Substitutions in a minibinder against quinone reductase

A phenylalanine on one helix of the target, quinone reductase, is the most distinctive residue of this site, offering an aromatic ring beside an isoleucine-bearing loop. A 67-residue minibinder covers this region with its second and third helices. All structures here are models, and every effect on binding is a prediction drawn from them, with nothing measured.

Target sequence: MSQVYSVAVVVGSLRKESYNRKVARALSELAPSSLALKIVEIGDLPLYNEDIEAEAPPETWKRFRDEIRRSDAVLFVTPEYNRSVPGCLKNAIDVGSRPYGQSAWSGKPTAVVSVSPGAIGGFGANHAVRQSLVFLDMPCMQMPEAYLGGAASLFEDSGKLNDKTRPFLQAFVDRFASWVKLNRAV

Starting binder: SDESPAEIYQQFLEAIEELEDDGDGDDDPEYQAAFLRALLNQFVQALAAGEKAIVDYTVEQFKAFLQ

Folding the sequences together gives this model.
Amino acid sequence: MSQVYSVAVVVGSLRKESYNRKVARALSELAPSSLALKIVEIGDLPLYNEDIEAEAPPETWKRFRDEIRRSDAVLFVTPEYNRSVPGCLKNAIDVGSRPYGQSAWSGKPTAVVSVSPGAIGGFGANHAVRQSLVFLDMPCMQMPEAYLGGAASLFEDSGKLNDKTRPFLQAFVDRFASWVKLNRAV
Amino acid sequence: SDESPAEIYQQFLEAIEELEDDGDGDDDPEYQAAFLRALLNQFVQALAAGEKAIVDYTVEQFKAFLQ
């Protein structure tokens, strides 16, 4: 019997029509049958505040932590603001890392895709996320590095990925499936 | 398109060197050079591994950056 791994997809944009969400859905469609990708929403997470945690953690924090804990793997899809990770995504990372010693992230295989309008494809945000993953003890797929530039041109009028990007993202998600299998066997 | 891998490699090196020599005030050549170095590393490793889809996309990213 083939094993199916659940993948929490965490998208660093709250806009419903964002290119990052479109990329996340495209990756779900390209993914091999061994991976089940599902977007985990972060837009309802209040900013992390230790006083709030101590008094009574919000139900949205508990829901988010449970969704990550139940997942076998995590895929981050992020835009870039100010050469770095967007505030909403950094907050989600913080919420999932708390309470101290009870991180939802630890040990989960992961990968990062960044998306930007320009040619650089969110290089800075991609590496800002990767830097956090070191402390979170998440085994991150090193290569291929996915910096998706020219966000407005990623999708044809039909809604399909363009011919240049599709084979790359196919290779990316196939490699990610192998990465998840390797790291979840432990 | 018709360029050899060796020609593409040299184009990467030239672009990186030009960014490092050109210290203009409004550009961020260090950031751009770091990006090109990441792409160059990926190009070299994917080429050695025979990973054509990654090689082709990485070259396209580089060419798009140059434009």
């Amino acid at each position: 019997m083939s094993q199916v791994y659940s993948v929490a997809v965490v998208v660093g944009s709250l806009r419903k029509e964002s290119y990052n969400r479109k990329v996340a859905r495209a990756l779900s469609e390209l993914a091999p049958s061994s991976l089940a990708l599902k977007i985990v929403e972060i837009g309802d997470l209040p900013l992390y505040n230790e006083d709030i945690e101590a008094e009574a953690p919000p139900e949205t924090w508990k829901r988010f932590r449970d969704e990550i804990r139940r997942s076998d793997a995590v895929l981050f899809v992020t835009p870039e603001y100010n050469r770095s990770v967007p505030g909403c995504l950094k907050n989600a990372i913080d919420v999932g890392s708390r309470p101290y010693g009870q991180s939802a992230w630890s040990g989960k295989p992961t990968a990062v895709v960044s998306v930007s309008p320009g040619a650089i494809g969110g290089f800075g945000a991609n590496h800002a996320v990767r830097q956090s993953l070191v402390f979170l003890d998440m085994p991150c797929m090193q290569m291929p590095e996915a910096y998706l530039g020219g966000a407005a041109s990623l999708f044809e009028d039909s809604g399909k990925l363009n011919d240049k990007t599709r084979p790359f993202l196919q290779a990316f998600v196939d490699r990610f499936a192998s990465w998840v299998k390797l790291n979840r066997a432990v | 398109s018709d360029e050899s891998p060796a020609e593409i490699y040299q184009q990467f090196l030239e672009a990186i060197e030009e960014l490092e020599d050109d210290g203009d005030g409004d550009d961020d050549p260090e950031y751009q050079a770091a990006f090109l170095r990441a792409l160059l590393n990926q190009f070299v490793q994917a080429l050695a591994a025979g990973e054509k889809a990654i090689v082709d996309y990485t070259v396209e990213q580089f060419k798009a950056f140059l434009q």

Initially, the binder's Tyr31, Ala34, Phe35 and Ala38 surround that ring, the target's Phe123. Binder Gln42 and Gln61 hydrogen-bond to the target backbone at Glu145 and Tyr147, respectively, while binder Ile54 and Tyr57 lie against target Phe168. Each variant is made from, and compared with, the incumbent, the best design so far. All substitutions are in the binder.

The first variant has glutamate in place of Asp28, arginine in place of Gln42, proline in place of Ile54 and leucine in place of Phe65. It ranks far lower. The salt bridge to target Arg83 and the hydrogen bond to target Glu145 survive, but Pro54 only grazes the target and Leu65 leaves target Ile120 for Ala119. Lost nonpolar contact and a helix strained by proline are plausible causes, though neither is isolated.

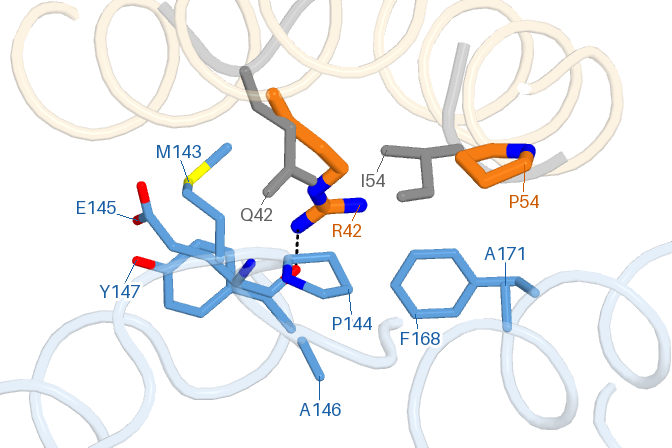
Arg42 and Pro54 near target Met143, Glu145 and Phe168, with old side chains gray, new ones orange and target residues blue. These views use one predicted model apiece and draw its polar contacts as dashes; some don't hold up in repeat predictions, and the text doesn't count them.

With valine in place of Ala34, phenylalanine in place of Gln42, lysine in place of Gln45 and phenylalanine in place of Gln61, the design ranks far lower. No reliable bound arrangement emerges. Phenylalanine side chains cannot hydrogen-bond to the target backbone as glutamines can, which may contribute.

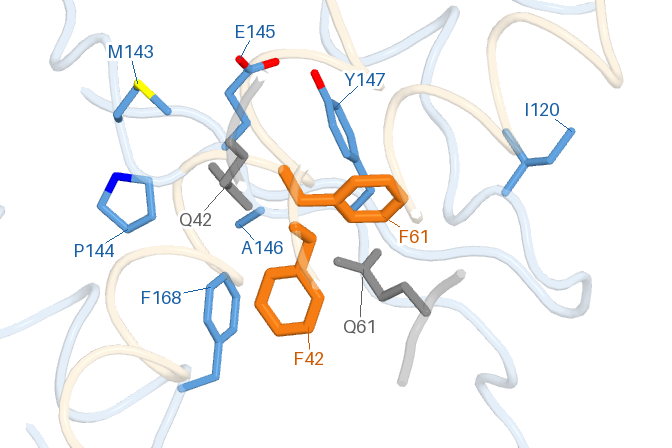
Phe42 and Phe61, overlaid on the incumbent's pose, near target Pro144, Glu145 and Tyr147.

Valine in place of Ile54 leaves the ranking about the same. The shorter branched side chain still meets target Pro144 and Phe168, so this nonpolar patch apparently tolerates one carbon fewer. The incumbent keeps isoleucine.

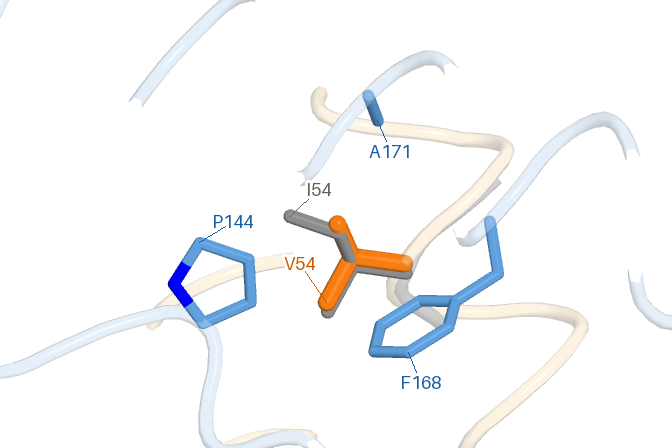
Valine in place of Ile54, beside target Pro144, Phe168 and Ala171.

The next variant combines glutamate in place of Gln45, phenylalanine in place of Ile54, lysine in place of Glu60 and serine in place of Ala64, and ranks lower. Phe54 extends to target Ala171 and Arg175, and binder Glu51 gains a salt bridge with Arg175. However, Lys60 gives up the salt bridge to target Lys164 and puts a like charge there, which may outweigh those gains.

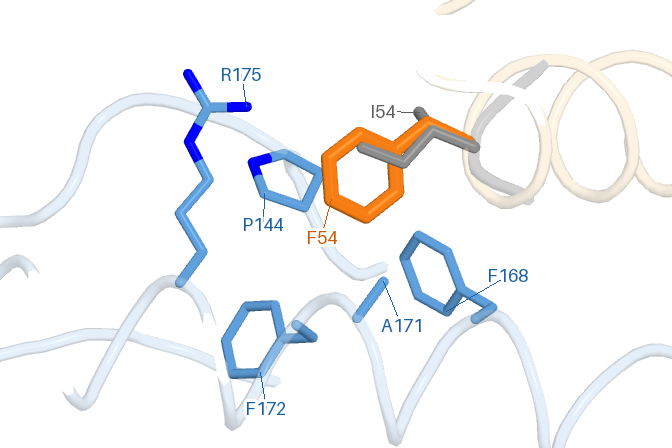
Phenylalanine in place of Ile54, among target Pro144, Phe168, Ala171 and Arg175.

Phenylalanine in place of Ala38 ranks lower. The ring keeps alanine's contact with target Phe123 and adds His127, so the contacts do not explain the decline. Crowding is one possibility.

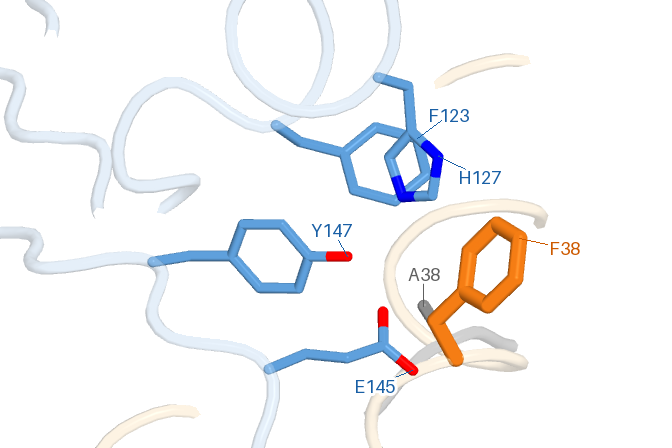
Phenylalanine in place of Ala38, near target Phe123 and His127.

Glutamate in place of Asp28, methionine in place of Tyr31, leucine in place of Ala34 and tyrosine in place of Phe35 together rank about level with the incumbent, which stays. Met31 retains only target Phe123, losing tyrosine's hydrogen bonds to Glu80 and the Gly124 backbone, while Tyr35 keeps phenylalanine's partners. Either those bonds are dispensable or another substitution, perhaps the larger Leu34 against Phe123, compensates.

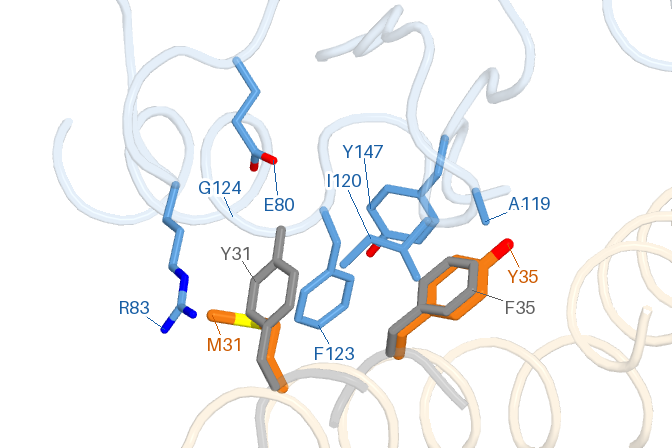
Met31 and Tyr35 near target Glu80, Ile120, Phe123 and Tyr147.

Serine in place of Asp28, with valine in place of each of Ala34, Phe35 and Ile54, ranks far lower. The binder cannot be placed with any certainty. Val54 is tolerated alone, so suspicion falls on the others, which remove the charge facing target Arg83, shrink an aromatic side chain and put poor helix formers side by side.

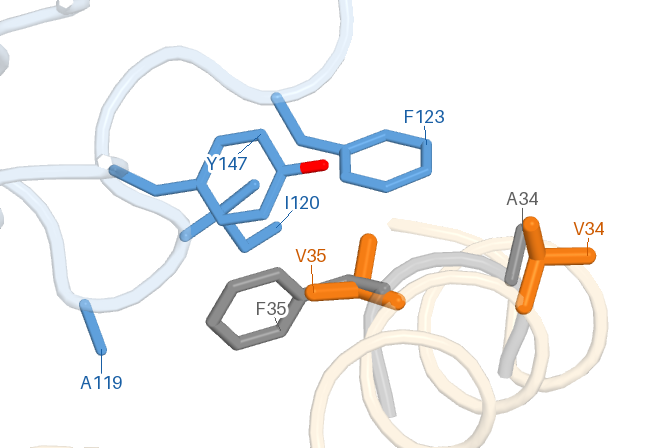
Val34 and Val35 with target Ile120, Phe123 and Tyr147.

Tyrosine in place of Gln42 ranks far lower on its own. Modeling finds no dependable complex. Glutamine fits along target Met143, Pro144 and Glu145 while bonding to the backbone, and a large rigid ring probably cannot do the same.

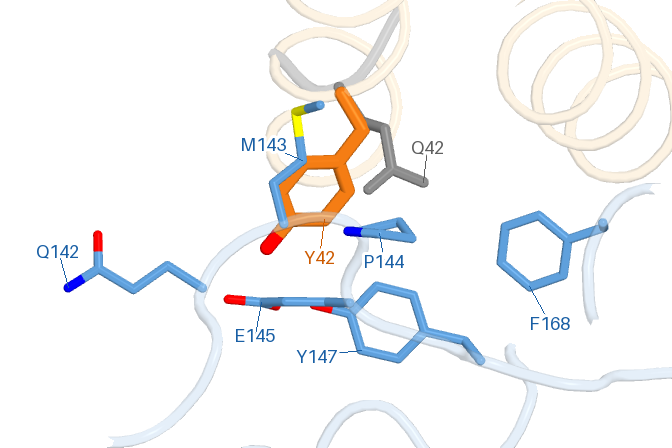
Tyrosine in place of Gln42, with target Met143, Pro144 and Glu145.

Histidine in place of Gln45 makes little difference to the ranking and is not kept. Both residues rest against target Met143, suggesting a permissive position. Elsewhere, binder Glu51 pairs with target Arg175, and binder Gln42 loses touch with Met143.

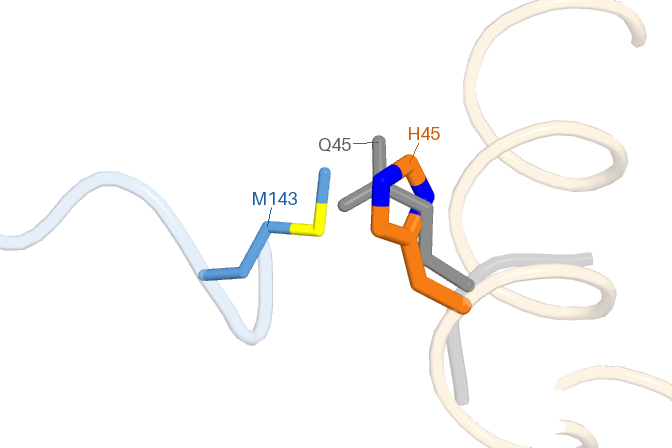
Histidine in place of Gln45, beside target Met143.

Glutamate in place of Gln32 ranks higher and becomes the incumbent. Either side chain merely brushes target Ile120, and the binder's Ala38 and Gln42 lose contact with target Phe123 and Met143, respectively. These contacts do not account for the gain. The added negative charge may act indirectly.

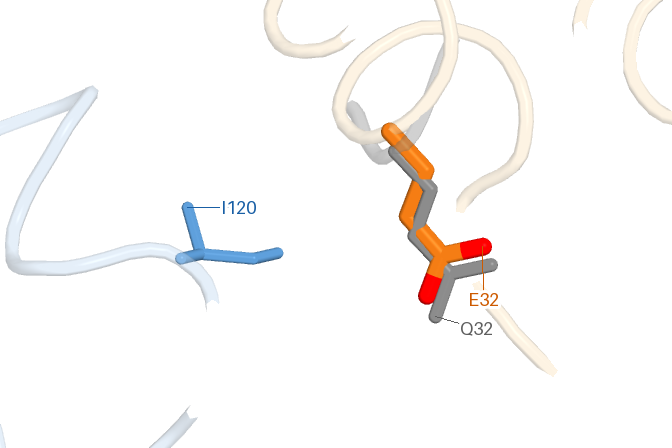
Glutamate in place of Gln32, near target Ile120.

A variant with asparagine in place of Gln42, methionine in place of Glu51, glutamate in place of Ile54 and methionine in place of Gln61 ranks far lower. Its position on the target is unresolved. The substitutions shorten one backbone-bonding side chain, make the other nonpolar, remove the incumbent's Glu51 salt bridge to target Arg175 and bring charge to the Phe168 patch. Any of these could be costly.

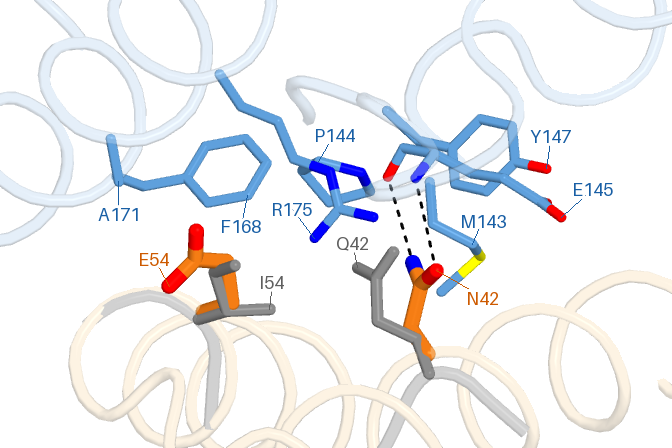
Asn42 and Glu54 with target Pro144, Glu145, Phe168 and Arg175.

Arginine in place of Tyr31, tyrosine in place of Phe35, isoleucine in place of Leu39 and histidine in place of Gln42 also rank far lower as a set. Tyr35 and Ile39 preserve their predecessors' contacts, and His42 still bonds to the target's Glu145 backbone. Arg31 forms a salt bridge with target Glu80, but sits near the positive Arg83 and abandons Ile120, Phe123 and Gly124, a possibly unfavorable exchange.

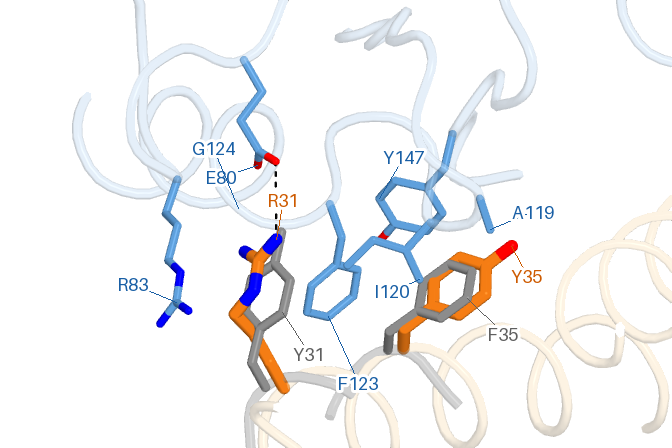
Arg31 and Tyr35 among target Glu80, Arg83, Ile120 and Phe123.

With valine in place of Ala33, arginine in place of Gln45, glutamate in place of Ala49 and leucine in place of Phe62, the design ranks higher, and all four are carried forward. Glu49 forms a salt bridge with target Arg175 where alanine made no lasting contact. Arg45 stays against target Met143, while Val33 and Leu62 remain off the interface. The new charge pair is the most evident explanation, but it is not tested alone.

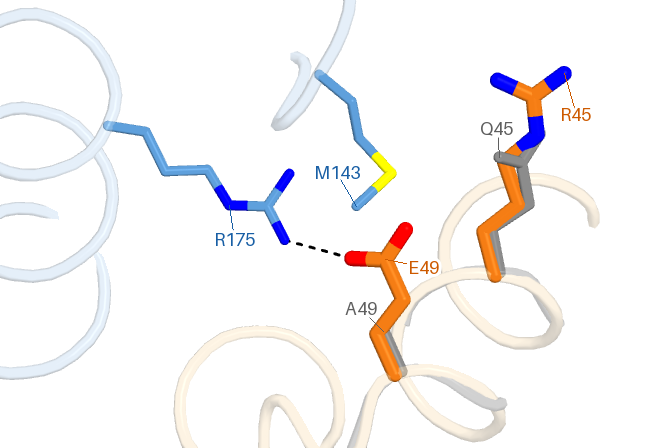
Arg45 and Glu49 with target Met143 and Arg175.

Tyrosine in place of Asp28, valine in place of Phe35, arginine in place of Gln42 and leucine in place of Gln61 rank far lower together. Asp28 has no stable target contact in this incumbent, and Tyr28 only skims target Arg83. Arg42 keeps its backbone bond and adds contacts, but Val35 no longer reaches target Tyr147 and Leu61 loses the hydrogen bond to it. The weakened hold on that strand may be responsible.

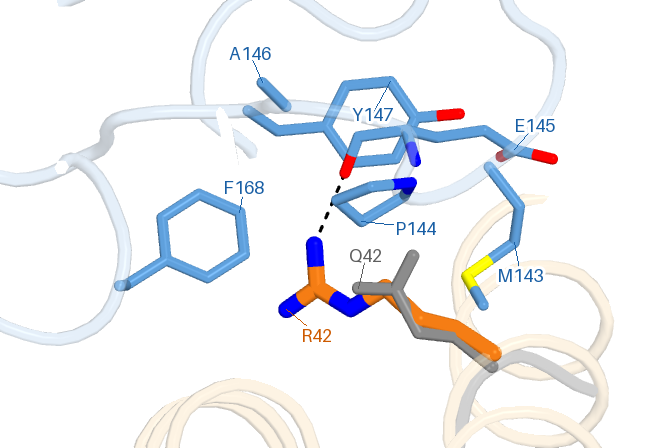
Arginine in place of Gln42, near target Met143, Pro144, Glu145 and Phe168.

The ranking holds roughly steady with aspartate in place of Glu60, so glutamate remains. The shorter acid touches target Lys164 without forming the salt bridge. That bridge therefore appears to contribute little, and any cost of the earlier Lys60 would more likely reflect repulsion.

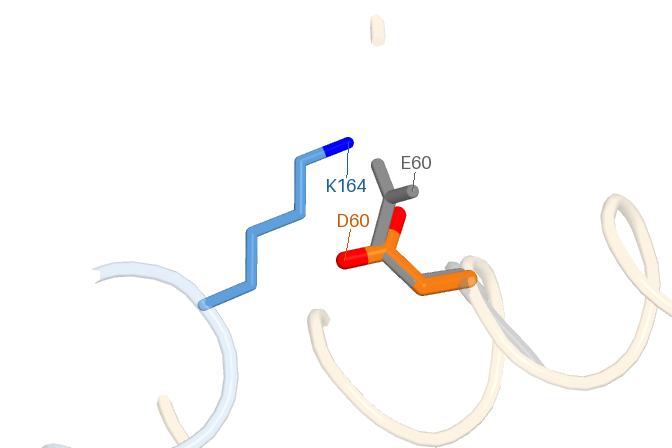
Aspartate in place of Glu60, beside target Lys164.

Leucine in place of Phe35 ranks lower. It touches the same target residues, Ile120, Phe123 and Tyr147, so the difference presumably lies in the quality of fit. A flat ring may suit these partly aromatic surroundings better than a branched chain.

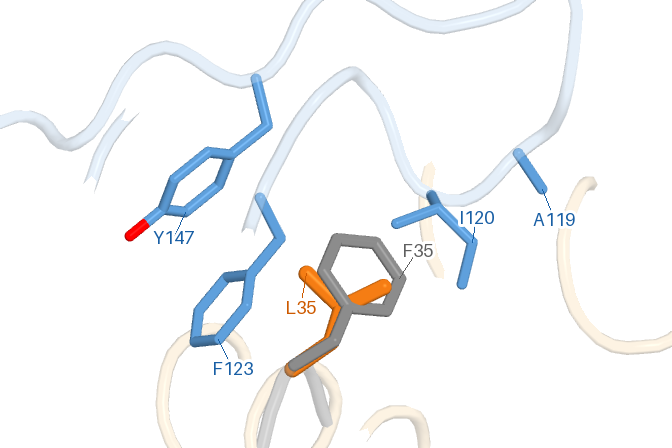
Leucine in place of Phe35, among target Ile120, Phe123 and Tyr147.

Asparagine in place of Asp28, isoleucine in place of Ala34, leucine in place of Ala64 and alanine in place of Phe65 give a design that ranks far lower. Asn28 stays away from the target and Ile34 still meets target Phe123. Leu64 loses a faint contact with target Ala119, and Ala65 uncovers target Ile120. Removing that ring is a likely contributor, though not an isolated one.

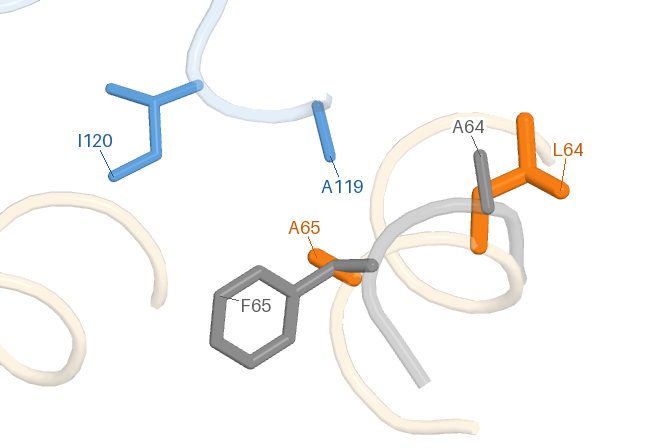
Leu64 and Ala65 near target Ala119 and Ile120.

The best design overall carries Glu32, Val33, Arg45, Glu49 and Leu62. It ranks far higher than the start, and its interface is predicted with confidence.

Final binder: SDESPAEIYQQFLEAIEELEDDGDGDDDPEYEVAFLRALLNQFVRALAEGEKAIVDYTVEQLKAFLQ

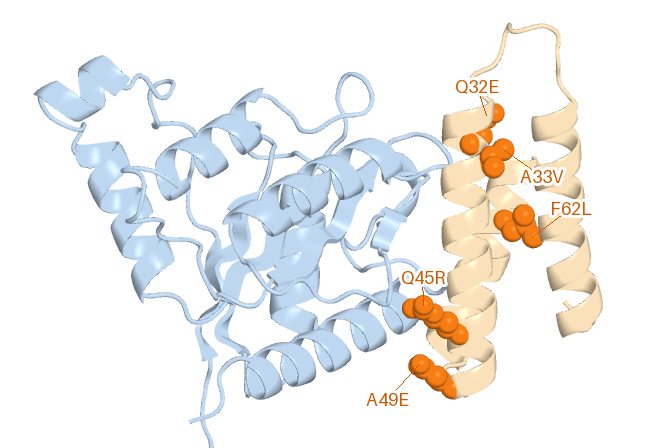
The final complex, with the target pale blue, the binder pale orange and side chains that differ from the start as orange spheres.

The predictions favor a binder that covers the target's Ile120, Phe123 and Tyr147 with an aromatic residue at position 35, supported by Tyr31 and, less certainly, Phe65. They favor isoleucine or valine at 54 against target Pro144 and Phe168, with binder Tyr57 alongside. Glutamines at 42 and 61 supply hydrogen bonds to the target backbone, and every variant replacing either ranks far lower, although only Tyr42 is tested alone. At the edges, the preferred design has acids at 49 and 51 facing target Arg175, an acid at 60 facing target Lys164, and glutamate at 32, while position 45 accepts several side chains. The models argue against bulky rings at 38 or 42 and a smaller aliphatic residue at 35. On evidence from combined substitutions only, they also discourage proline or an acid at 54 and positive charges beside the target's Arg83 or Lys164.